Fitting a nanobody to a snake venom phospholipase

How does a binder grip a surface where acids and amides sit among exposed aromatic rings? Polar groups give up water reluctantly unless offered hydrogen bonds in return, while rings favour close nonpolar company. This site on the acidic phospholipase A2 of Notechis scutatus scutatus presents both. Nothing here is measured: every structure and outcome is a prediction.

Target sequence: NVAQFDNMIECANYGSRPSWHYMEYGCYCGKEGSGTPVDELDRCCKAHDDCYTEAEKRRCHPKFSAYSWKCGSDGPTCDPETGCKRTVCDCDATAAKCFAKAPFNQANWNIDTETHCQ

Starting nanobody: EVQLVESGGGVVQPGGSLRLSCAASGFTFSEYIMYWYRQAAGIERELIAYIYPSGRGTYVDSVKGRFTISRDNSENTMYLQMNSLRAEDTGLYYCARIQGPGGVYDGGLEDLAHWGQGTLVTVSS

The predicted pose of the binder on its target:
């Protein structure tokens, strides 16, 4: 669920950036988005949104369903599970690692989506 | 030290309303996403709503349209307005914050967040 994803984000970046910074970024981060992603971080968010969309097609509930994971020395790891729990956990772990690698550009935080995301 | 204290629970009839509060201290409340969970007897805690620092809230389908989450960052307090209560809403209601920097890196749900003690809501005729 989203609380677990928020912890994963901070696991992957070793606490260097609070998870909520990723919730108002670019065209896709923390929102249903449109248009061309504005940078590498926004592309991570679009991929995460797409991953959630595919999970929802399988009748999973990514925002609210709990899964099992651990924070290791190399970042978040999904426990051996199947079905919706593993599918959603994989979406979140992939995104958390993607966020940790991508540059954070302050100019793309809280942008006007009506003018920049068409 | 992070502290979260829930209040406002009680016994109400179906269709009634309650307003829960979560008083926070020991951290910069305005920088954290805050969460409401509930726990019915014999069931794991379930996430039911969460609210960003900006005040934008999101709800699980079972409470959407009936519950409203809000926050007052100047008072370090989060609220849950619960309307049109049903018997299935009975349970302990917890506010929570994620573990944050320097926290334990164990993946267990209860180990990943700071929790209050909970406030009991009973919906019965």
């Amino acid at each position: 669920n989203v609380a677990q994803f928020d912890n994963m984000i901070e696991c992957a970046n070793y606490g260097s950036r609070p998870s909520w910074h990723y919730m108002e970024y670019g065209c896709y981060c923390g929102k249903e988005g449109s248009g061309t992603p504005v940078d590498e971080l926004d592309r991570c968010c679009k991929a995460h949104d797409d991953c959630y969309t595919e999970a929802e097609k399988r009748r999973c509930h990514p925002k609210f369903s709990a899964y099992s994971w651990k924070c290791g020395s190399d970042g978040p790891t999904c426990d051996p599970e199947t079905g919706c729990k593993r599918t959603v956990c994989d979406c979140d772990a992939t995104a958390a690692k993607c966020f940790a690698k991508a540059p954070f550009n302050q100019a793309n935080w809280n942008i006007d989506t009506e003018t920049h995301c068409q | 030290e992070v502290q979260l204290v829930e209040s406002g629970g009680g016994v109400v009839q179906p269709g009634g309303s309650l307003r829960l509060s979560c008083a926070a201290s020991g951290f910069t409340f305005s920088e954290y996403i805050m969460y409401w969970y509930r726990q019915a007897a014999g069931i794991e805690r379930e996430l039911i709503a969460y609210i960003y620092p900006s005040g934008r809230g999101t709800y699980v389908d079972s409470v959407k349209g009936r519950f409203t989450i809000s926050r007052d960052n100047s008072e370090n307090t989060m609220y849950l307005q619960m309307n049109s209560l049903r018997a299935e809403d009975t349970g302990l209601y917890y506010c929570a914050r994620i573990q944050g920097p320097g926290g334990v890196y164990d993946g267990g749900l209860e180990d990943l967040a700071h929790w209050g003690q909970g406030t009991l809501v009973t919906v019965s005729s």

Numbering runs sequentially along each chain, with no antibody scheme. At the start, the nanobody's Leu47, Tyr50, Thr58 and Val60 gather around target Phe64, and its Arg56 forms a salt bridge with target Glu24. Of its binding loops, CDR1 meets target Ala3, Asp6 and Trp20, while CDR3 stretches from target Asp6 and Asn7 to Cys71. Each candidate is compared with the baseline, the best design so far.

Problem: Is S54K, in CDR2, predicted to strengthen or weaken the complex?

Solution: Neither, so the baseline stays. Ser54 only grazes target Glu24, whereas the longer lysine lies against it and hydrogen bonds to target Asn110. The cost of ordering and dehydrating a flexible, charged side chain may cancel what these contacts offer.

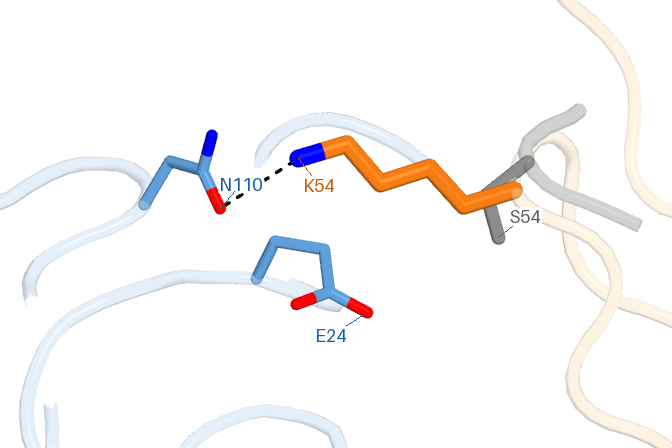
S54K near target Glu24 and Asn110, with the old side chain gray, the new one orange and target residues blue. Dashes in these pictures mark polar contacts in a single prediction; some don't hold up in repeat predictions, and the text doesn't count them.

Problem: Is the E31R variant, altered in CDR1, predicted to bind more tightly or more loosely?

Solution: Predicted binding stays about the same, and Glu31 remains. Its backbone hydrogen bond to target Trp20 gives way to arginine packing on that residue. Elsewhere, binder Gln99 gains contacts with target Asp6 and Glu10, but binder Arg56 loses its salt bridge, plausibly an even trade.

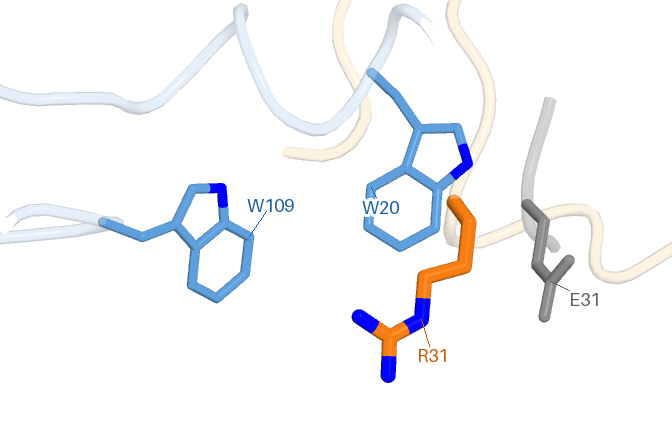
E31R beside target Trp20 and Trp109.

Problem: Before Y35H, P101S and G107Y go on an order sheet together, do they hurt binding?

Solution: Yes, predicted binding suffers badly, and all are discarded. In the baseline, Tyr35 of CDR1 rests on target Ala3 and hydrogen bonds to Asp6, while Pro101 and Gly107 of CDR3 hardly reach the target. The candidate cannot be placed reliably, so there are no new contacts to read. Losing the tyrosine is a reasonable suspect, but no substitution can be singled out.

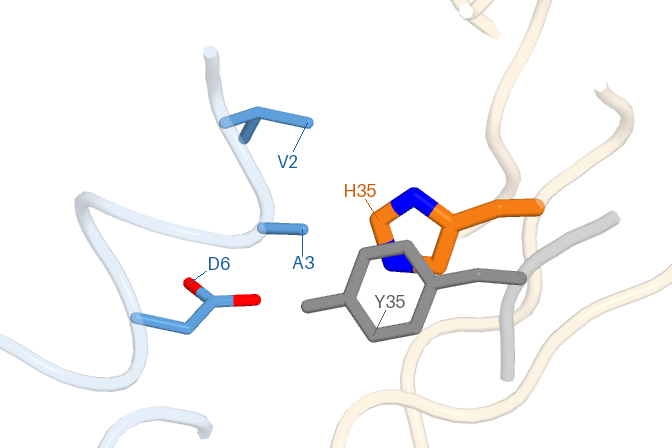
Y35H with target Val2, Ala3 and Asp6.

Problem: Relative to the baseline, would P101Y be expected to raise or lower binding?

Solution: Raise it, most likely, and this becomes the baseline. Proline merely brushes target Glu10 and Gly15. Tyrosine spreads across Glu10, Cys11, Tyr14, Gly15 and Cys71, and nearby binder Val104 settles against target Gly72 and Ser73. The broad ring appears to cover a patch that proline is too small to span.

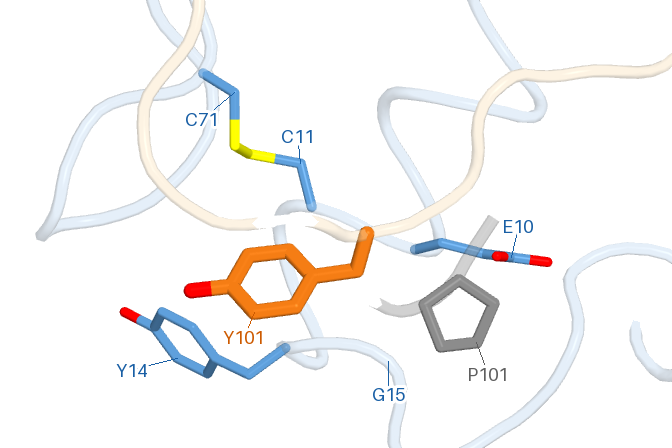
P101Y with target Glu10, Cys11, Tyr14, Gly15 and Cys71.

Problem: Does Y105F, in CDR3, favour or disfavour predicted binding?

Solution: It does neither, so Tyr105 stays. Both rings lie against target Trp69 and Cys71, and both residues pair backbone to backbone with Cys71. The hydroxyl therefore seems dispensable, although binder Gly107 does lose its backbone hydrogen bond with Trp69.

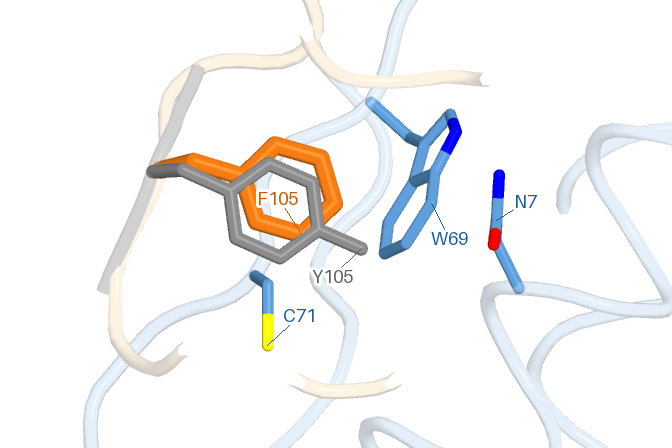
Y105F beside target Asn7, Trp69 and Cys71.

Problem: Is the computed effect of I98T, in CDR3, on affinity positive, negative or null?

Solution: Slightly positive, and Thr98 joins the baseline. Isoleucine presses against target Asp6 and Asn7, while threonine contacts Ala3 and Asp6 and hydrogen bonds to the latter. Giving that acid a polar partner may account for the small gain, which comes despite the loss of the bond from binder Gly107 to target Trp69.

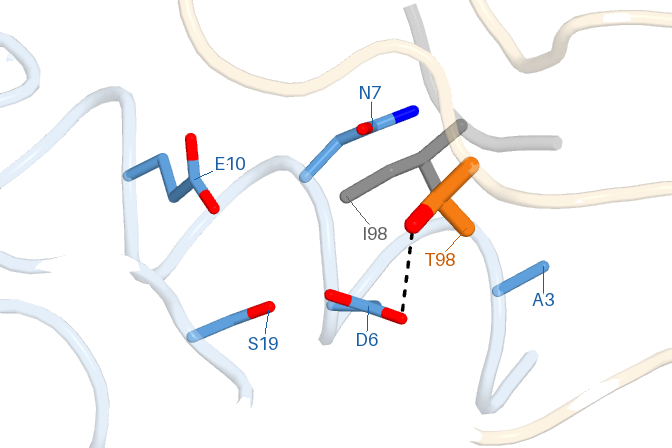
I98T among target Ala3, Asp6, Asn7, Glu10 and Ser19.

Problem: Does Y101T strengthen or weaken the modelled complex?

Solution: It weakens it, so Tyr101 is kept. Threonine retains a backbone hydrogen bond to target Glu10 but gives up all the ring's packing, and binder Thr98 and Gly100 lose hydrogen bonds too. New contacts at target Trp20 apparently cannot compensate for so short a side chain.

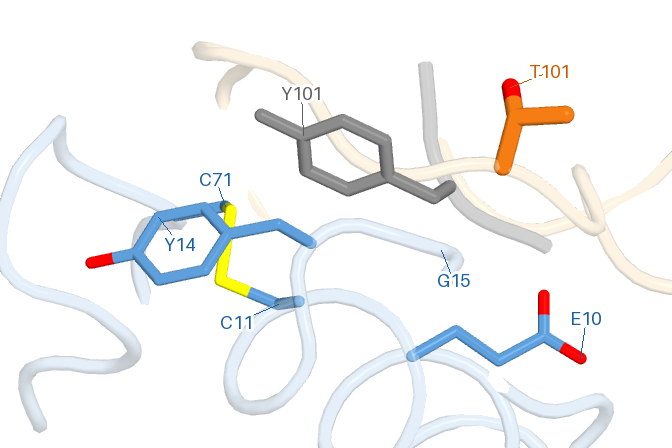
Y101T with target Glu10, Cys11, Tyr14, Gly15 and Cys71.

Problem: Is G103M, in CDR3, predicted to strengthen or weaken binding?

Solution: It is predicted to weaken it, and is dropped. Methionine, like glycine, only skims target Cys71. Meanwhile binder Tyr101 slips off target Cys11 and Tyr14, and binder Gly100 loses its bond to target Asn7, despite gains around target Trp20 and Met23. Glycine may permit a loop shape that seats its neighbours well.

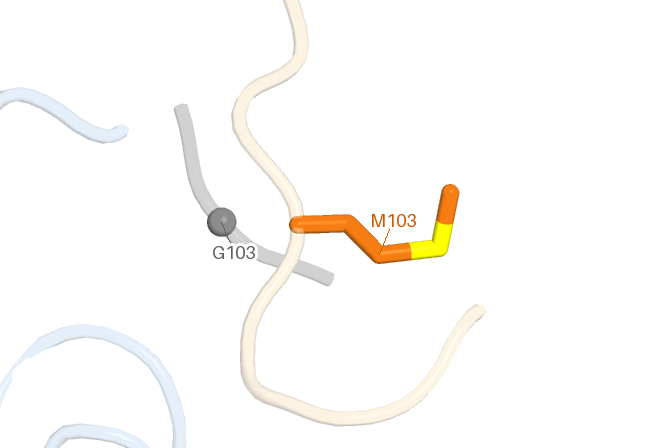
G103M, with no target residue near enough to draw.

Problem: Would making E31H, V104D and L112I together hurt predicted binding?

Solution: No, the set is essentially neutral, and the baseline stands. His31 adds a backbone hydrogen bond to target Trp20. Asp104 loses valine's hold on target Gly72 and Ser73. In CDR3, Leu112 contacts target Ala3 and Gln4 and bonds to Asn7, whereas isoleucine scarcely reaches Ala3. Gains and losses may be offsetting, so the individual substitutions need not be neutral.

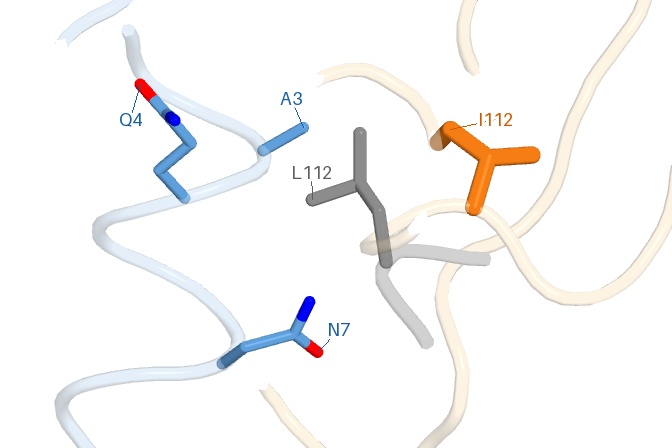
L112I with target Ala3, Gln4 and Asn7.

Problem: Would V104N be expected to raise or lower binding?

Solution: It would likely leave binding unchanged, and it is not adopted. Asparagine finds no lasting contact where valine touches target Gly72 and Ser73, and contacts elsewhere shift in both directions. Valine's packing here seems to be worth little.

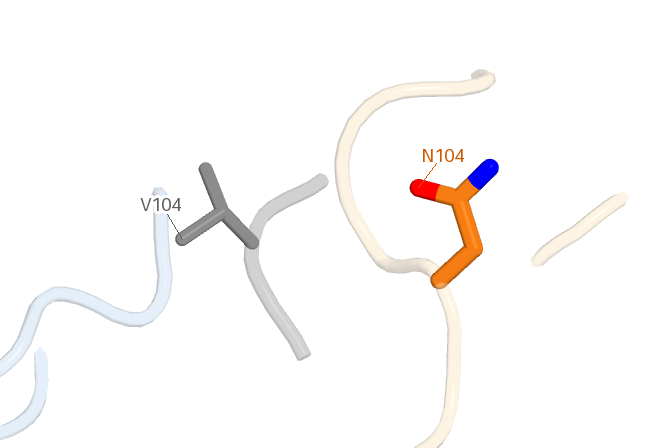
V104N, with the old binder overlaid on the new pose and no target residue near enough to draw.

Problem: Does the combination of I33L, T98I and V104D favour or disfavour binding?

Solution: It slightly favours predicted binding, and the whole set enters the baseline. Leu33 in CDR1 touches target Met23 as isoleucine does. Restored Ile98 gives up the hydrogen bond to target Asp6 and packs against Asp6 and Asn7. Asp104 this time contacts target Gly72 and hydrogen bonds to the Ser73 backbone, and binder Gly107 regains its bond with target Trp69. The credit cannot be divided, so this does not show that isoleucine alone beats threonine.

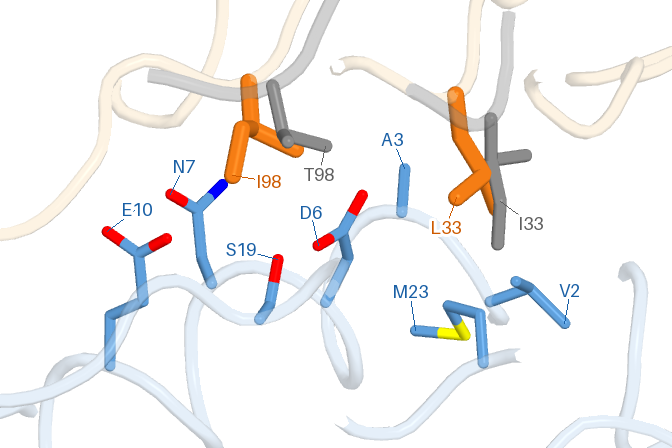
T98I and I33L with target residues including Ala3, Asp6, Asn7 and Met23.

Problem: Is the predicted effect of Y101P on affinity positive, negative or null?

Solution: Strongly negative, so Tyr101 stays. Proline touches target Glu10 and Cys11 but abandons Tyr14, Gly15 and Cys71, and neighbouring binder Gly100 loses its bond to target Asn7. Lost coverage is again the likely cause, perhaps compounded by proline's rigid backbone.

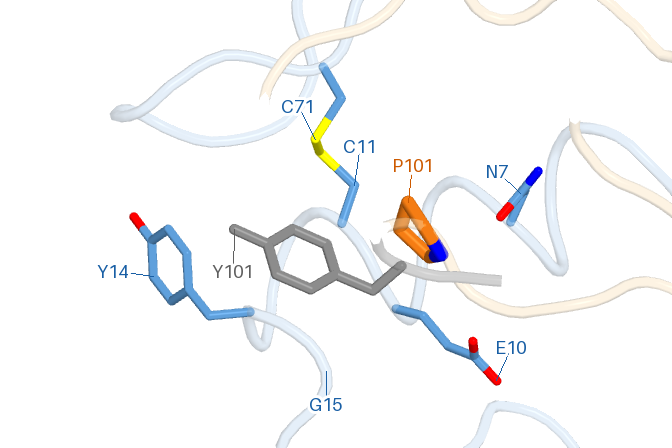
Y101P with target Asn7, Glu10, Cys11, Tyr14, Gly15 and Cys71.

Problem: On the present baseline, does E31R strengthen or weaken the modelled complex?

Solution: It does neither, and Glu31 is retained. Either side chain leans on target Trp20, with some contacts shifting elsewhere. That a charge reversal again matters so little suggests that charge is unimportant here.

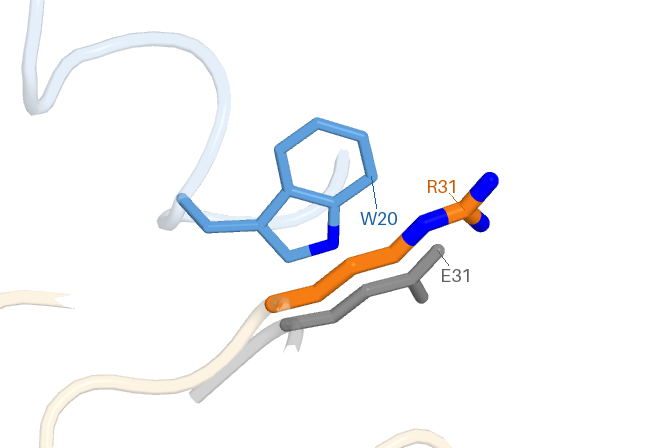
E31R beside target Trp20.

Problem: Is L112I on its own predicted to strengthen or weaken binding?

Solution: It is predicted to weaken it, so Leu112 stays. Leucine nestles against target Gln4, Asn7 and Trp69, with a backbone hydrogen bond to Asn7. Isoleucine exchanges all of that for contact with target Ala3. It branches closer to the backbone, which probably spoils the fit. The earlier neutral set containing it also loses the Asn7 bond, but its other substitutions or different baseline may mask the cost.

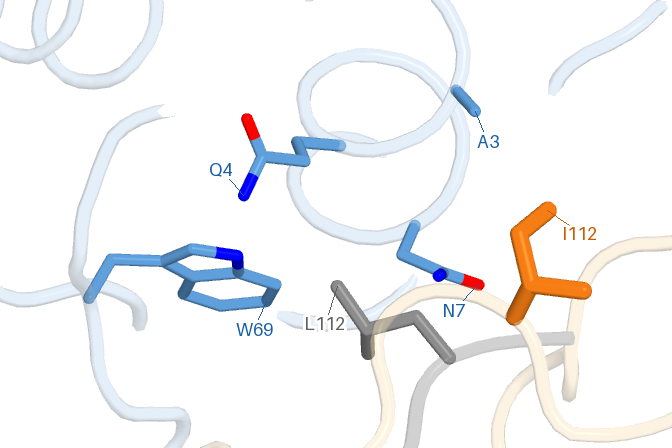
L112I with target Ala3, Gln4, Asn7 and Trp69.

Problem: Would Y101K hurt binding to the target?

Solution: Yes, predicted binding suffers, and the baseline holds. A lysine near target Glu10 might suggest a salt bridge, but it only grazes that acid, and the ring's packing disappears. A flexible, charged chain seems a poor replacement for a flat surface.

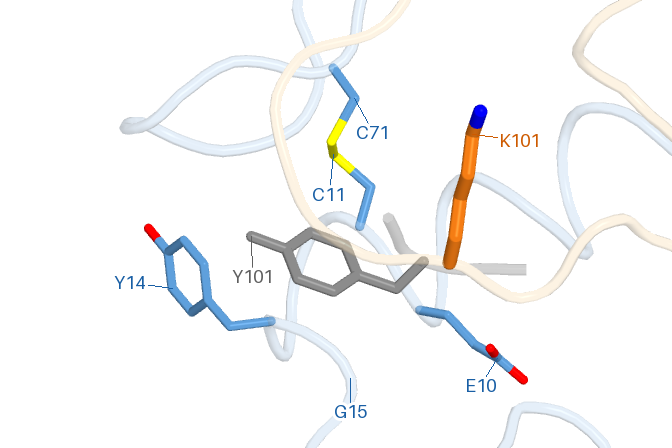
Y101K with target Glu10, Cys11, Tyr14, Gly15 and Cys71.

The best design overall carries I33L, P101Y and V104D, with position 98 back at its original isoleucine. It is predicted to be far better than the start, and its interface is modelled with confidence.

Final sequence: EVQLVESGGGVVQPGGSLRLSCAASGFTFSEYLMYWYRQAAGIERELIAYIYPSGRGTYVDSVKGRFTISRDNSENTMYLQMNSLRAEDTGLYYCARIQGYGGDYDGGLEDLAHWGQGTLVTVSS

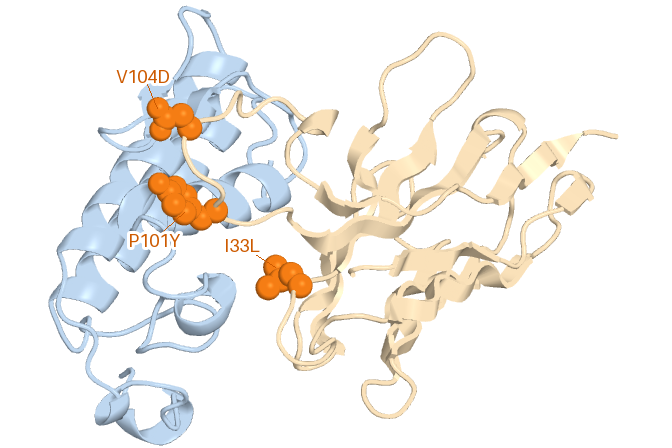
The final complex, with the target pale blue, the binder pale orange and side chains that differ from the start as orange spheres.

What does this target want? Above all, the predictions favour a broad aromatic side chain at binder position 101, covering target Glu10, Cys11, Tyr14, Gly15 and Cys71, though tyrosine is the only aromatic tried. They also favour leucine at 112, against target Gln4, Asn7 and Trp69, and glycine at 103. Either tyrosine or phenylalanine serves at 105, where CDR3 pairs with the backbone of a target strand. Position 98 accommodates isoleucine or threonine, and 31 and 104 appear tolerant.

The best design also retains Tyr35 on target Asp6, Arg56 on target Glu24 and the cluster around target Phe64, although none is tested alone. The predictions argue against proline, threonine or lysine at 101, methionine at 103, isoleucine at 112, and the combination of Y35H, P101S and G107Y.